# Designing a minibinder against an HPA2-related acetyltransferase

The target is the histone acetyltransferase HPA2 and related acetyltransferase from Nitrincola lacisaponensis.

Target sequence: MADGRMVNRITLCPMQPDDLPGVLGLQVAEAQLGYVAPIADILEQFPASAHRHLVKRDNRVIGFFMIDMEYSRVHPFAPRDDLGFRMFMIDQSVQGQGCGSAALKLLPAYLLSCYPDRKQVWLTVNCRNLAAYQCYLRNGFQDTGAQYLDGGFGPQHIMVMPFTSGGIDVR

Starting minibinder: LRLDFAFDEDQKEFLTLAVQKFHGPEAFAEWERRIAELQGEADGMTSEEIKERMNEIFEEVTA

Modelled complex:
Amino acid sequence: MADGRMVNRITLCPMQPDDLPGVLGLQVAEAQLGYVAPIADILEQFPASAHRHLVKRDNRVIGFFMIDMEYSRVHPFAPRDDLGFRMFMIDQSVQGQGCGSAALKLLPAYLLSCYPDRKQVWLTVNCRNLAAYQCYLRNGFQDTGAQYLDGGFGPQHIMVMPFTSGGIDVR
Amino acid sequence: LRLDFAFDEDQKEFLTLAVQKFHGPEAFAEWERRIAELQGEADGMTSEEIKERMNEIFEEVTA
């Protein structure tokens, strides 16, 4: 019986204005750099169509992601109404504890609840980033076999995850 | 930087905005130049090497 590495109480939720202190707290350990750029102010530069969401553990913000409602505007391989999964990050202090995988496992049901009129979510991941690619494969994303070339650091895998019940059955 | 992005391109976008917003046009111009150089050298580099080089460039440009 393996216990003790469990990422109990991982939840996903939309970012609300009163989550701002928790998002700013993701930078508290960075104050030793002598200049702190507030993460919330940087995230504000992204368009409102990229919805902000949080990863929490035991009610503490431990990560962040965006759901891009206009993903096809820059990513022509994606259908116009499909979502983009962007800016996925987990606080380095909790890395190695399976929190990223736990968040990804929750994602299909979470997106269905948030976006019941949508069917799939897309991402790209650089082909050199084998660990992230394999993490996405293990956690519900499917490799389309196509590549995206416009990122500047070489080719990226194009991946998709259906989150409706009909889409989840896709092989 | 304590946050770990799953995508090298996401890290670049995030740090680019940080330099642009908080460090002025001279630092931004140098950042853009250094990132373009890194992109040209990236063949054969691992994702972790690229992430580390971006962080080093960020620290040097914003020092």

All structures and binding outcomes here come from computation, and none has been measured.

## 1. E13P/F14V/I50L

The E13P/F14V/I50L variant is predicted to bind less tightly than the starting design, which remains the working design. Binder E13 loses its salt bridge to target R86, and the smaller V14 trades target I39, I42 and L43 for M87. L50 keeps its neighbours, but the pose shifts. Lost packing and a helix proline are both plausible costs.

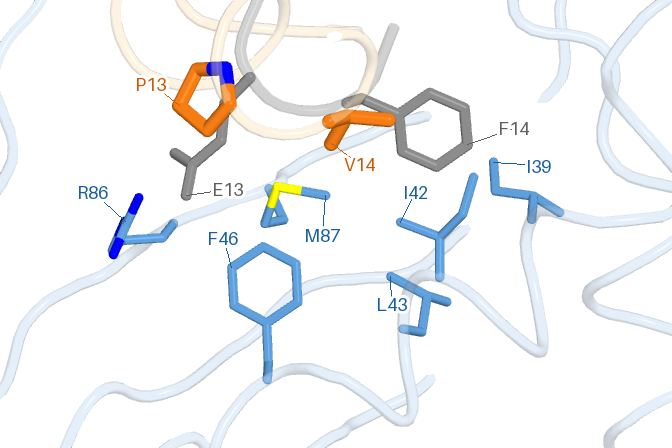
F14V and E13P near target I42, F46, R86 and M87, with old side chains gray, new ones orange and target residues blue. In every panel, a dashed line is a polar contact in that particular model; a bond that most other predictions lack is treated as absent in the text.

## 2. L1Q/K21R/A42P

For L1Q/K21R/A42P, predicted affinity stays about level, and the working design stands. Binder R21 adds a hydrogen bond to target Q45, while P42 loses alanine's backbone bond to target R128. Q1 only grazes the surface. Gain and loss may cancel.

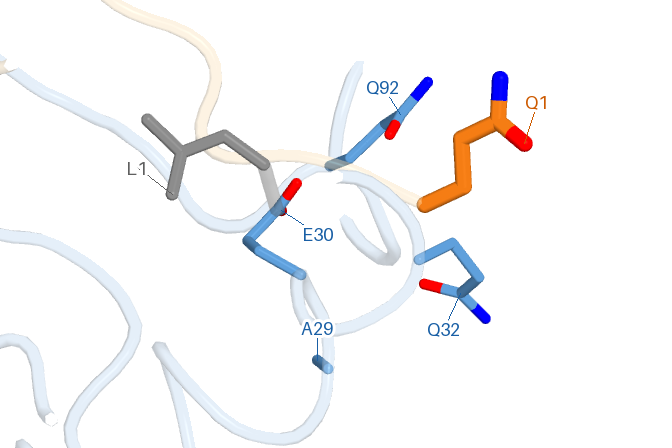
L1Q near target A29, E30 and Q92, with the old binder overlaid on the new pose.

## 3. D4W/D10I/S47D

With D4W/D10I/S47D in place, the binder is predicted to underperform the working design. Binder W4 meets target F88, I90 and C135, and D47 pairs with target R128. However, the pose shifts, and binder positions 4, 6 and 10 lose hydrogen bonds to the target backbone, which may outweigh those gains.

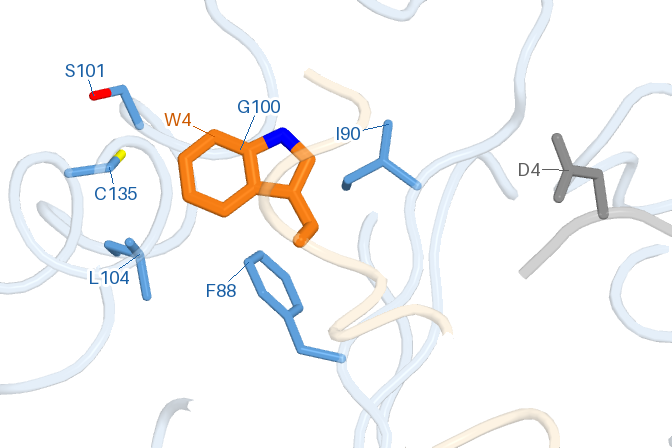
D4W near target F88, I90 and C135, with the old binder overlaid on the new pose.

## 4. E13M

Basically, E13M pushes predicted binding downward. Methionine still touches target F46 but gives up M87 and the R86 salt bridge. Binder D10 picks up that arginine, apparently without compensating. Hydrophobic contact alone seems insufficient at position 13.

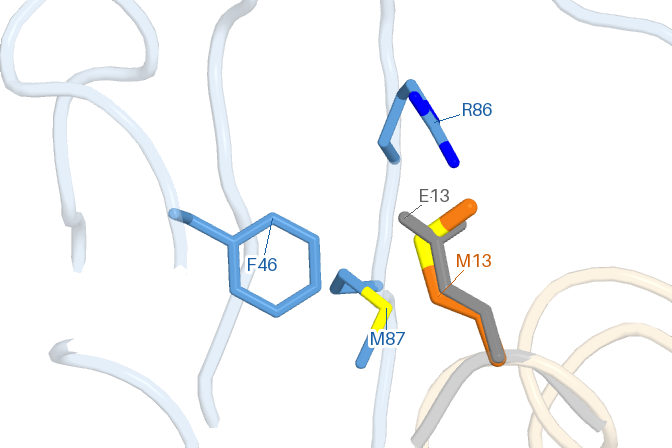
E13M beside target F46, R86 and M87.

## 5. L3K/F22P

With L3K/F22P in place, predicted binding falls sharply. Binder L3 originally lies against target L26, I39 and M89, and F22 against target A37, P38, D41 and I42. The variant cannot be placed reliably, so its contacts are unknown. A charge in a greasy patch or a proline in the helix could each be responsible.

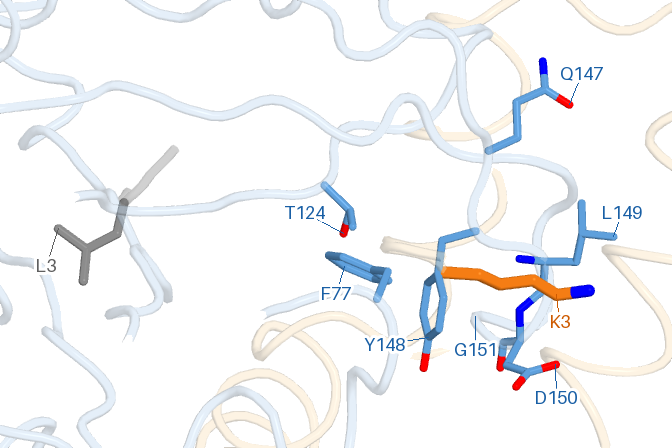
L3K near target F77, T124 and Y148, with the variant overlaid on the earlier design's pose.

## 6. D8E/K12E

The D8E/K12E variant is predicted to bind more tightly, and it becomes the working design. Binder D8 only brushes target N126 and R128, whereas the longer E8 rests against N126 and F153 and forms a salt bridge with R128. Binder position 12 touches target F153 either way. Extra reach is a plausible explanation, though the two replacements are not separated.

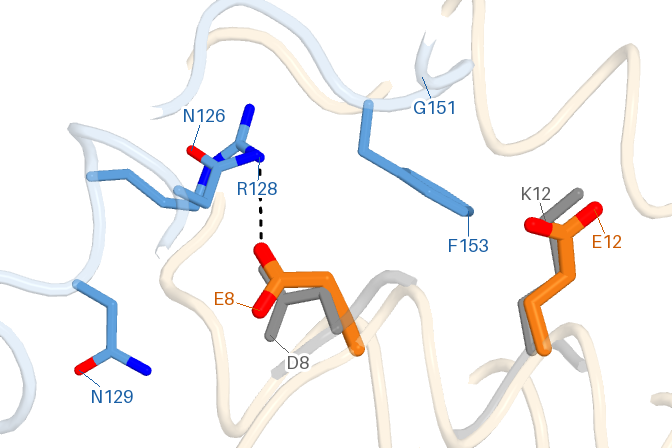
D8E and K12E near target N126, R128 and F153.

## 7. E8P/M45Q

For E8P/M45Q, predicted affinity falls relative to the working design. Binder P8 keeps target F153 but loses N126 and the R128 salt bridge. Binder Q45 retains methionine's backbone hydrogen bond to R128, so suspicion falls mainly on the proline.

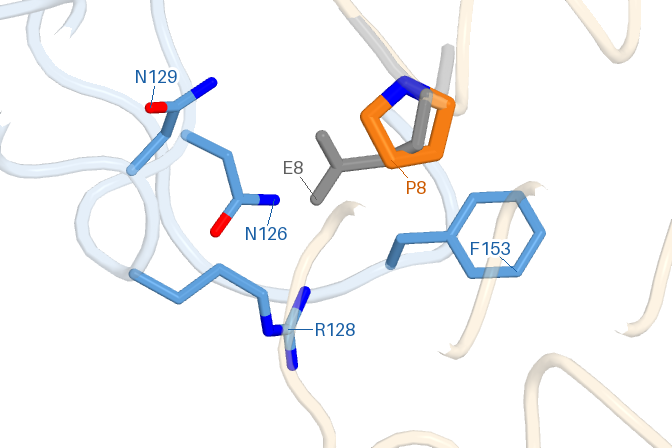
E8P near target N126, R128 and F153.

## 8. S47W

With S47W in place, the binder roughly matches the working design in predicted binding and is not kept. Tryptophan covers target N126, R128 and N129, where serine makes little contact. The pose shifts, though, and binder E8 and E9 lose polar links to R128 and N126, perhaps offsetting the added surface.

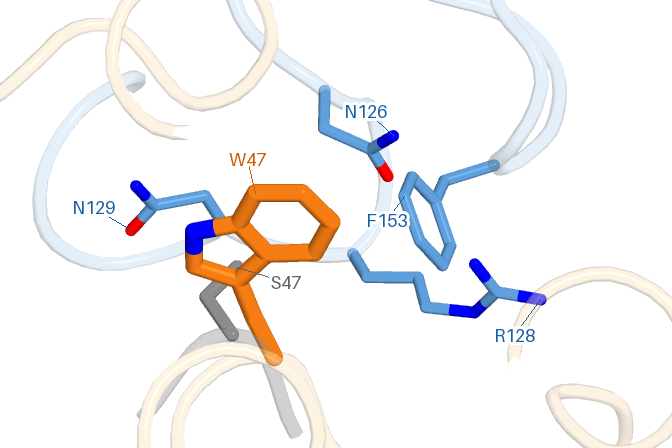
S47W beside target N126, R128 and N129.

## 9. F22Y/L38D

Basically, F22Y/L38D pushes predicted binding far downward. Binder Y22 keeps target I42 and swaps D41 for A37. Binder D38 nearly loses target F153, and E8 and E9 lose their links to target N126. An acid is a poor substitute for leucine against an aromatic ring, but the tyrosine may contribute too.

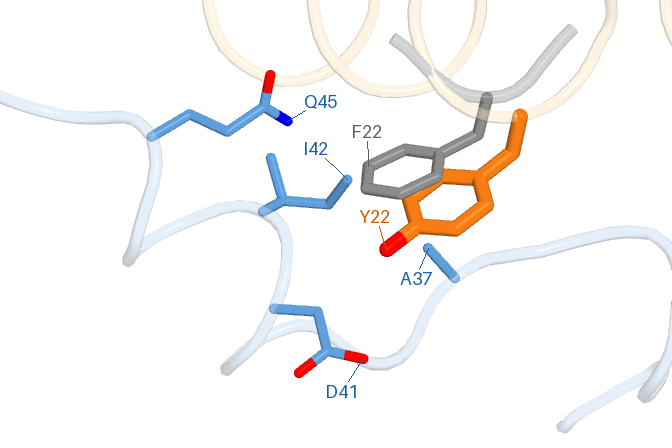
F22Y beside target A37, D41 and I42.

## 10. D10W/E13D

With D10W/E13D in place, predicted binding drops steeply. Binder W10 spreads across target I39, F64, M87 and M89, while D13 keeps the R86 salt bridge but loses M87. The pose shifts, and binder F5 leaves target M87 and M89. The tryptophan may crowd this site, or the shorter acid may pull the helix out of position.

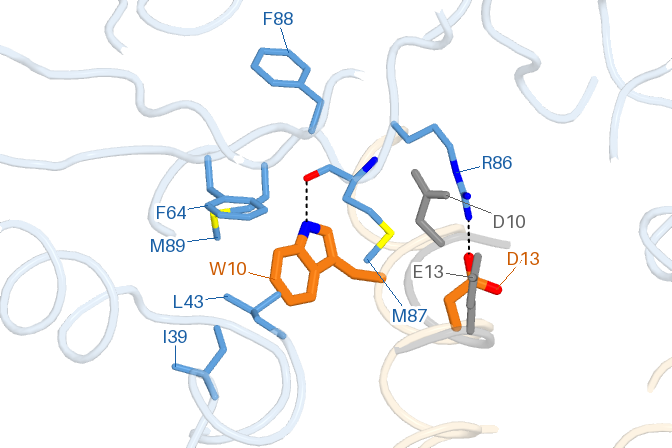
D10W and E13D near target F64, R86, M87 and M89.

## 11. I50L

Taken alone, I50L is expected to bind about as tightly as the working design, which keeps isoleucine. Both side chains sit against target R128 and F153. This tolerance suggests that variant 1 suffers from its other replacements.

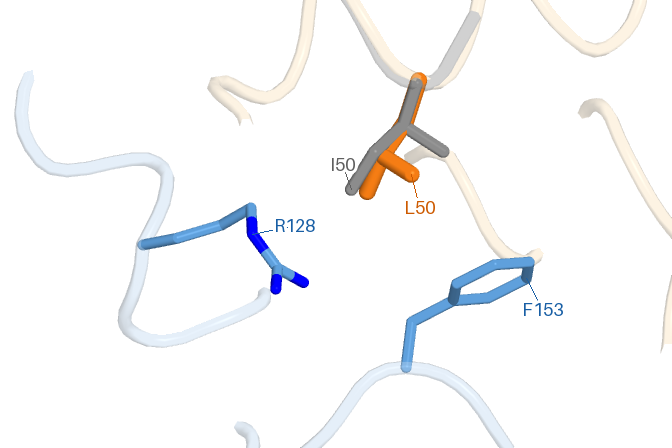
I50L beside target R128 and F153.

## 12. E8P

For E8P, predicted affinity falls. Proline again retains target F153 while losing N126 and R128, so variant 7's decline does not require M45Q. Position 8 seems to benefit from a longer, polar side chain, although proline's backbone constraint could also matter.

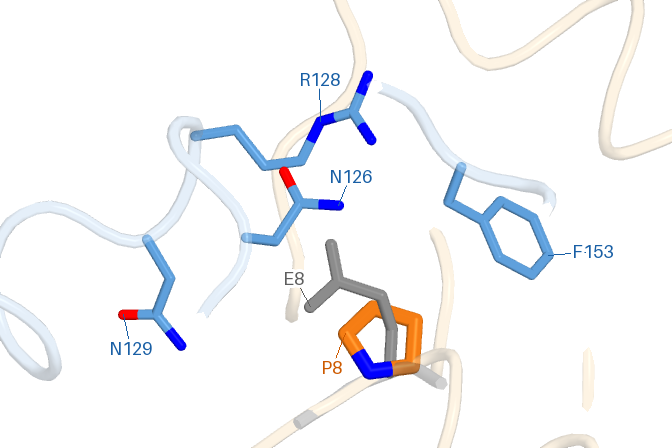
E8P near target N126, R128 and F153.

## 13. F7P

With F7P in place, the binder is predicted to outperform the working design and replaces it. Phenylalanine touches target V125 and Y136, whereas proline touches Q156. The binder's N-terminal loop rearranges, with L3 gaining target M87 and M89 and D4 forming a backbone hydrogen bond to target N129. Other contacts disappear, so contacts alone do not explain the gain. Proline may steady the loop just ahead of the first helix.

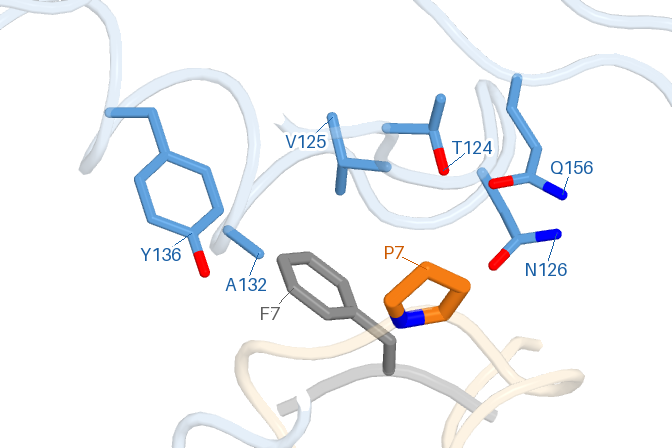
F7P near target V125, Y136 and Q156.

## 14. L3F/E9D/N55E

Basically, L3F/E9D/N55E pushes predicted binding upward, and all three replacements carry forward. Binder F3 puts a larger hydrophobic surface against the same target M87 and M89. Binder D9 keeps its hydrogen bond to target Q156, loses N126 and switches its bond to the target backbone from F153 to G152. Binder position 55 has no stable contact before or after.

No single replacement can take the credit. Binder E8 also loses its salt bridge to target R128, so that bridge appears dispensable.

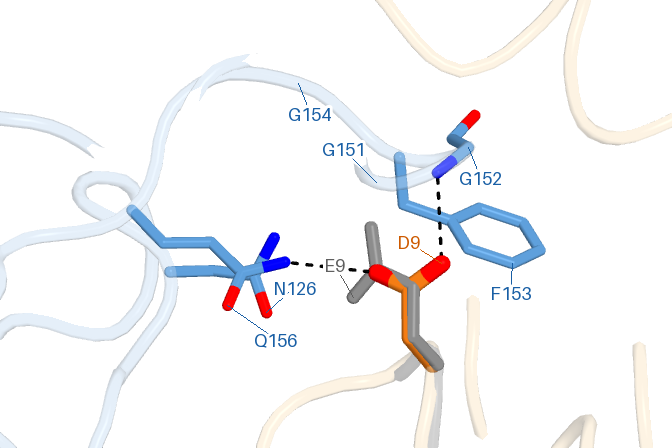
E9D near target N126, G152, F153 and Q156.

## 15. H23K/D43L

With H23K/D43L in place, predicted binding falls a long way. Binder H23 and D43 only skim target V36 and R128, respectively, and neither replacement makes lasting contact. These small local losses hardly explain the drop. The effect may be indirect, since the pose shifts and binder A18 and K21 leave target I42 and Q45.

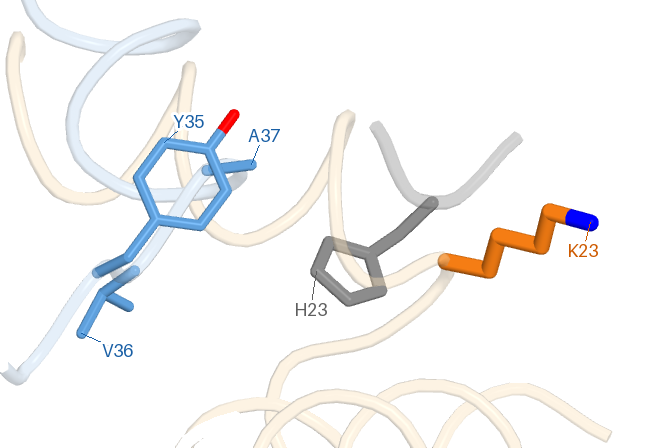
H23K near target Y35, V36 and A37.

## 16. E13D

On its own, E13D is predicted to bind far less tightly than the working design. Binder E13 reaches target F46, R86 and M87, but D13 ends up beside target N126 in a different pose. The charge is unchanged, which points to side-chain length or aspartate's weaker helix preference.

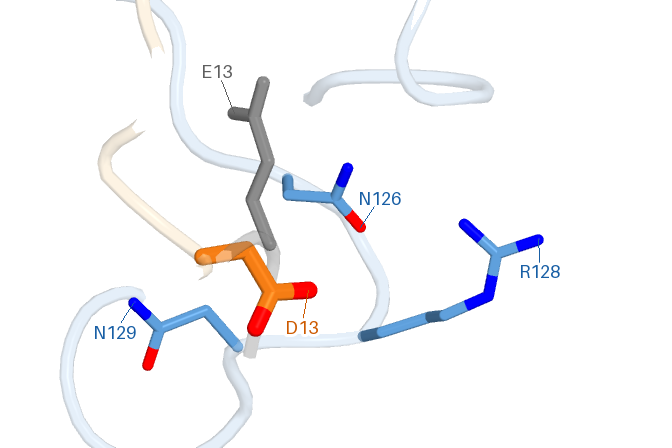
E13D near target N126, R128 and N129, with the old binder overlaid on the new pose.

## 17. E13R

For E13R, predicted affinity falls, and the working design keeps glutamate. Arginine touches target F46 but loses M87 and cannot pair with the positively charged R86. Together with methionine and aspartate, it suggests that this site needs both reach and negative charge.

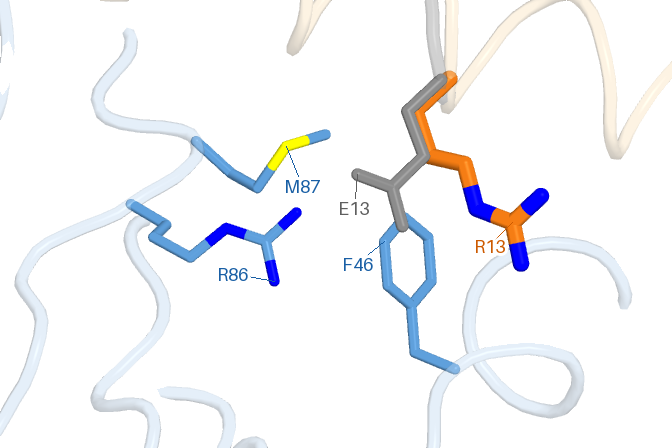
E13R beside target F46, R86 and M87.

## What this target wants from a binder

The best design is variant 14, which carries L3F/F7P/D8E/E9D/K12E/N55E. It has a confidently modelled interface and is predicted to bind far better than the starting design.

Final sequence: LRFDFAPEDDQEEFLTLAVQKFHGPEAFAEWERRIAELQGEADGMTSEEIKERMEEIFEEVTA

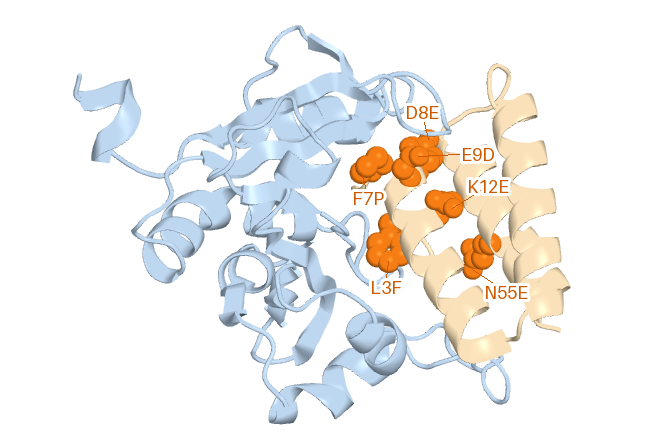
The final complex, with the target pale blue, the binder pale orange and side chains that differ from the start as orange spheres.

The predictions favor a hydrophobic N-terminal loop, with binder F3 on target M87 and M89, F5 against target F88, I90 and C135, and proline at binder position 7.

The first helix then presents acids. Binder E8 lies against target N126 and F153, D9 hydrogen-bonds to target G152 and Q156, and D10 and E13 pair with target R86. Glutamate at position 13 is the best-supported preference, since every alternative tried lowers predicted binding.

Further along, the predictions favor keeping hydrophobic side chains at binder F14, L17 and F22, which cover the target surface from A37 to F46. Binder L38, I50 and M54 likewise surround target F153. Leucine is tolerated at position 50, and tryptophan at 47 brings no predicted benefit.

Avoid proline at position 8 and any of the tested substitutes for E13. On evidence from combined replacements only, also be wary of charges at positions 3 and 38, prolines within the first helix, a smaller residue at 14, bulky hydrophobics at 10 and the H23K/D43L pair.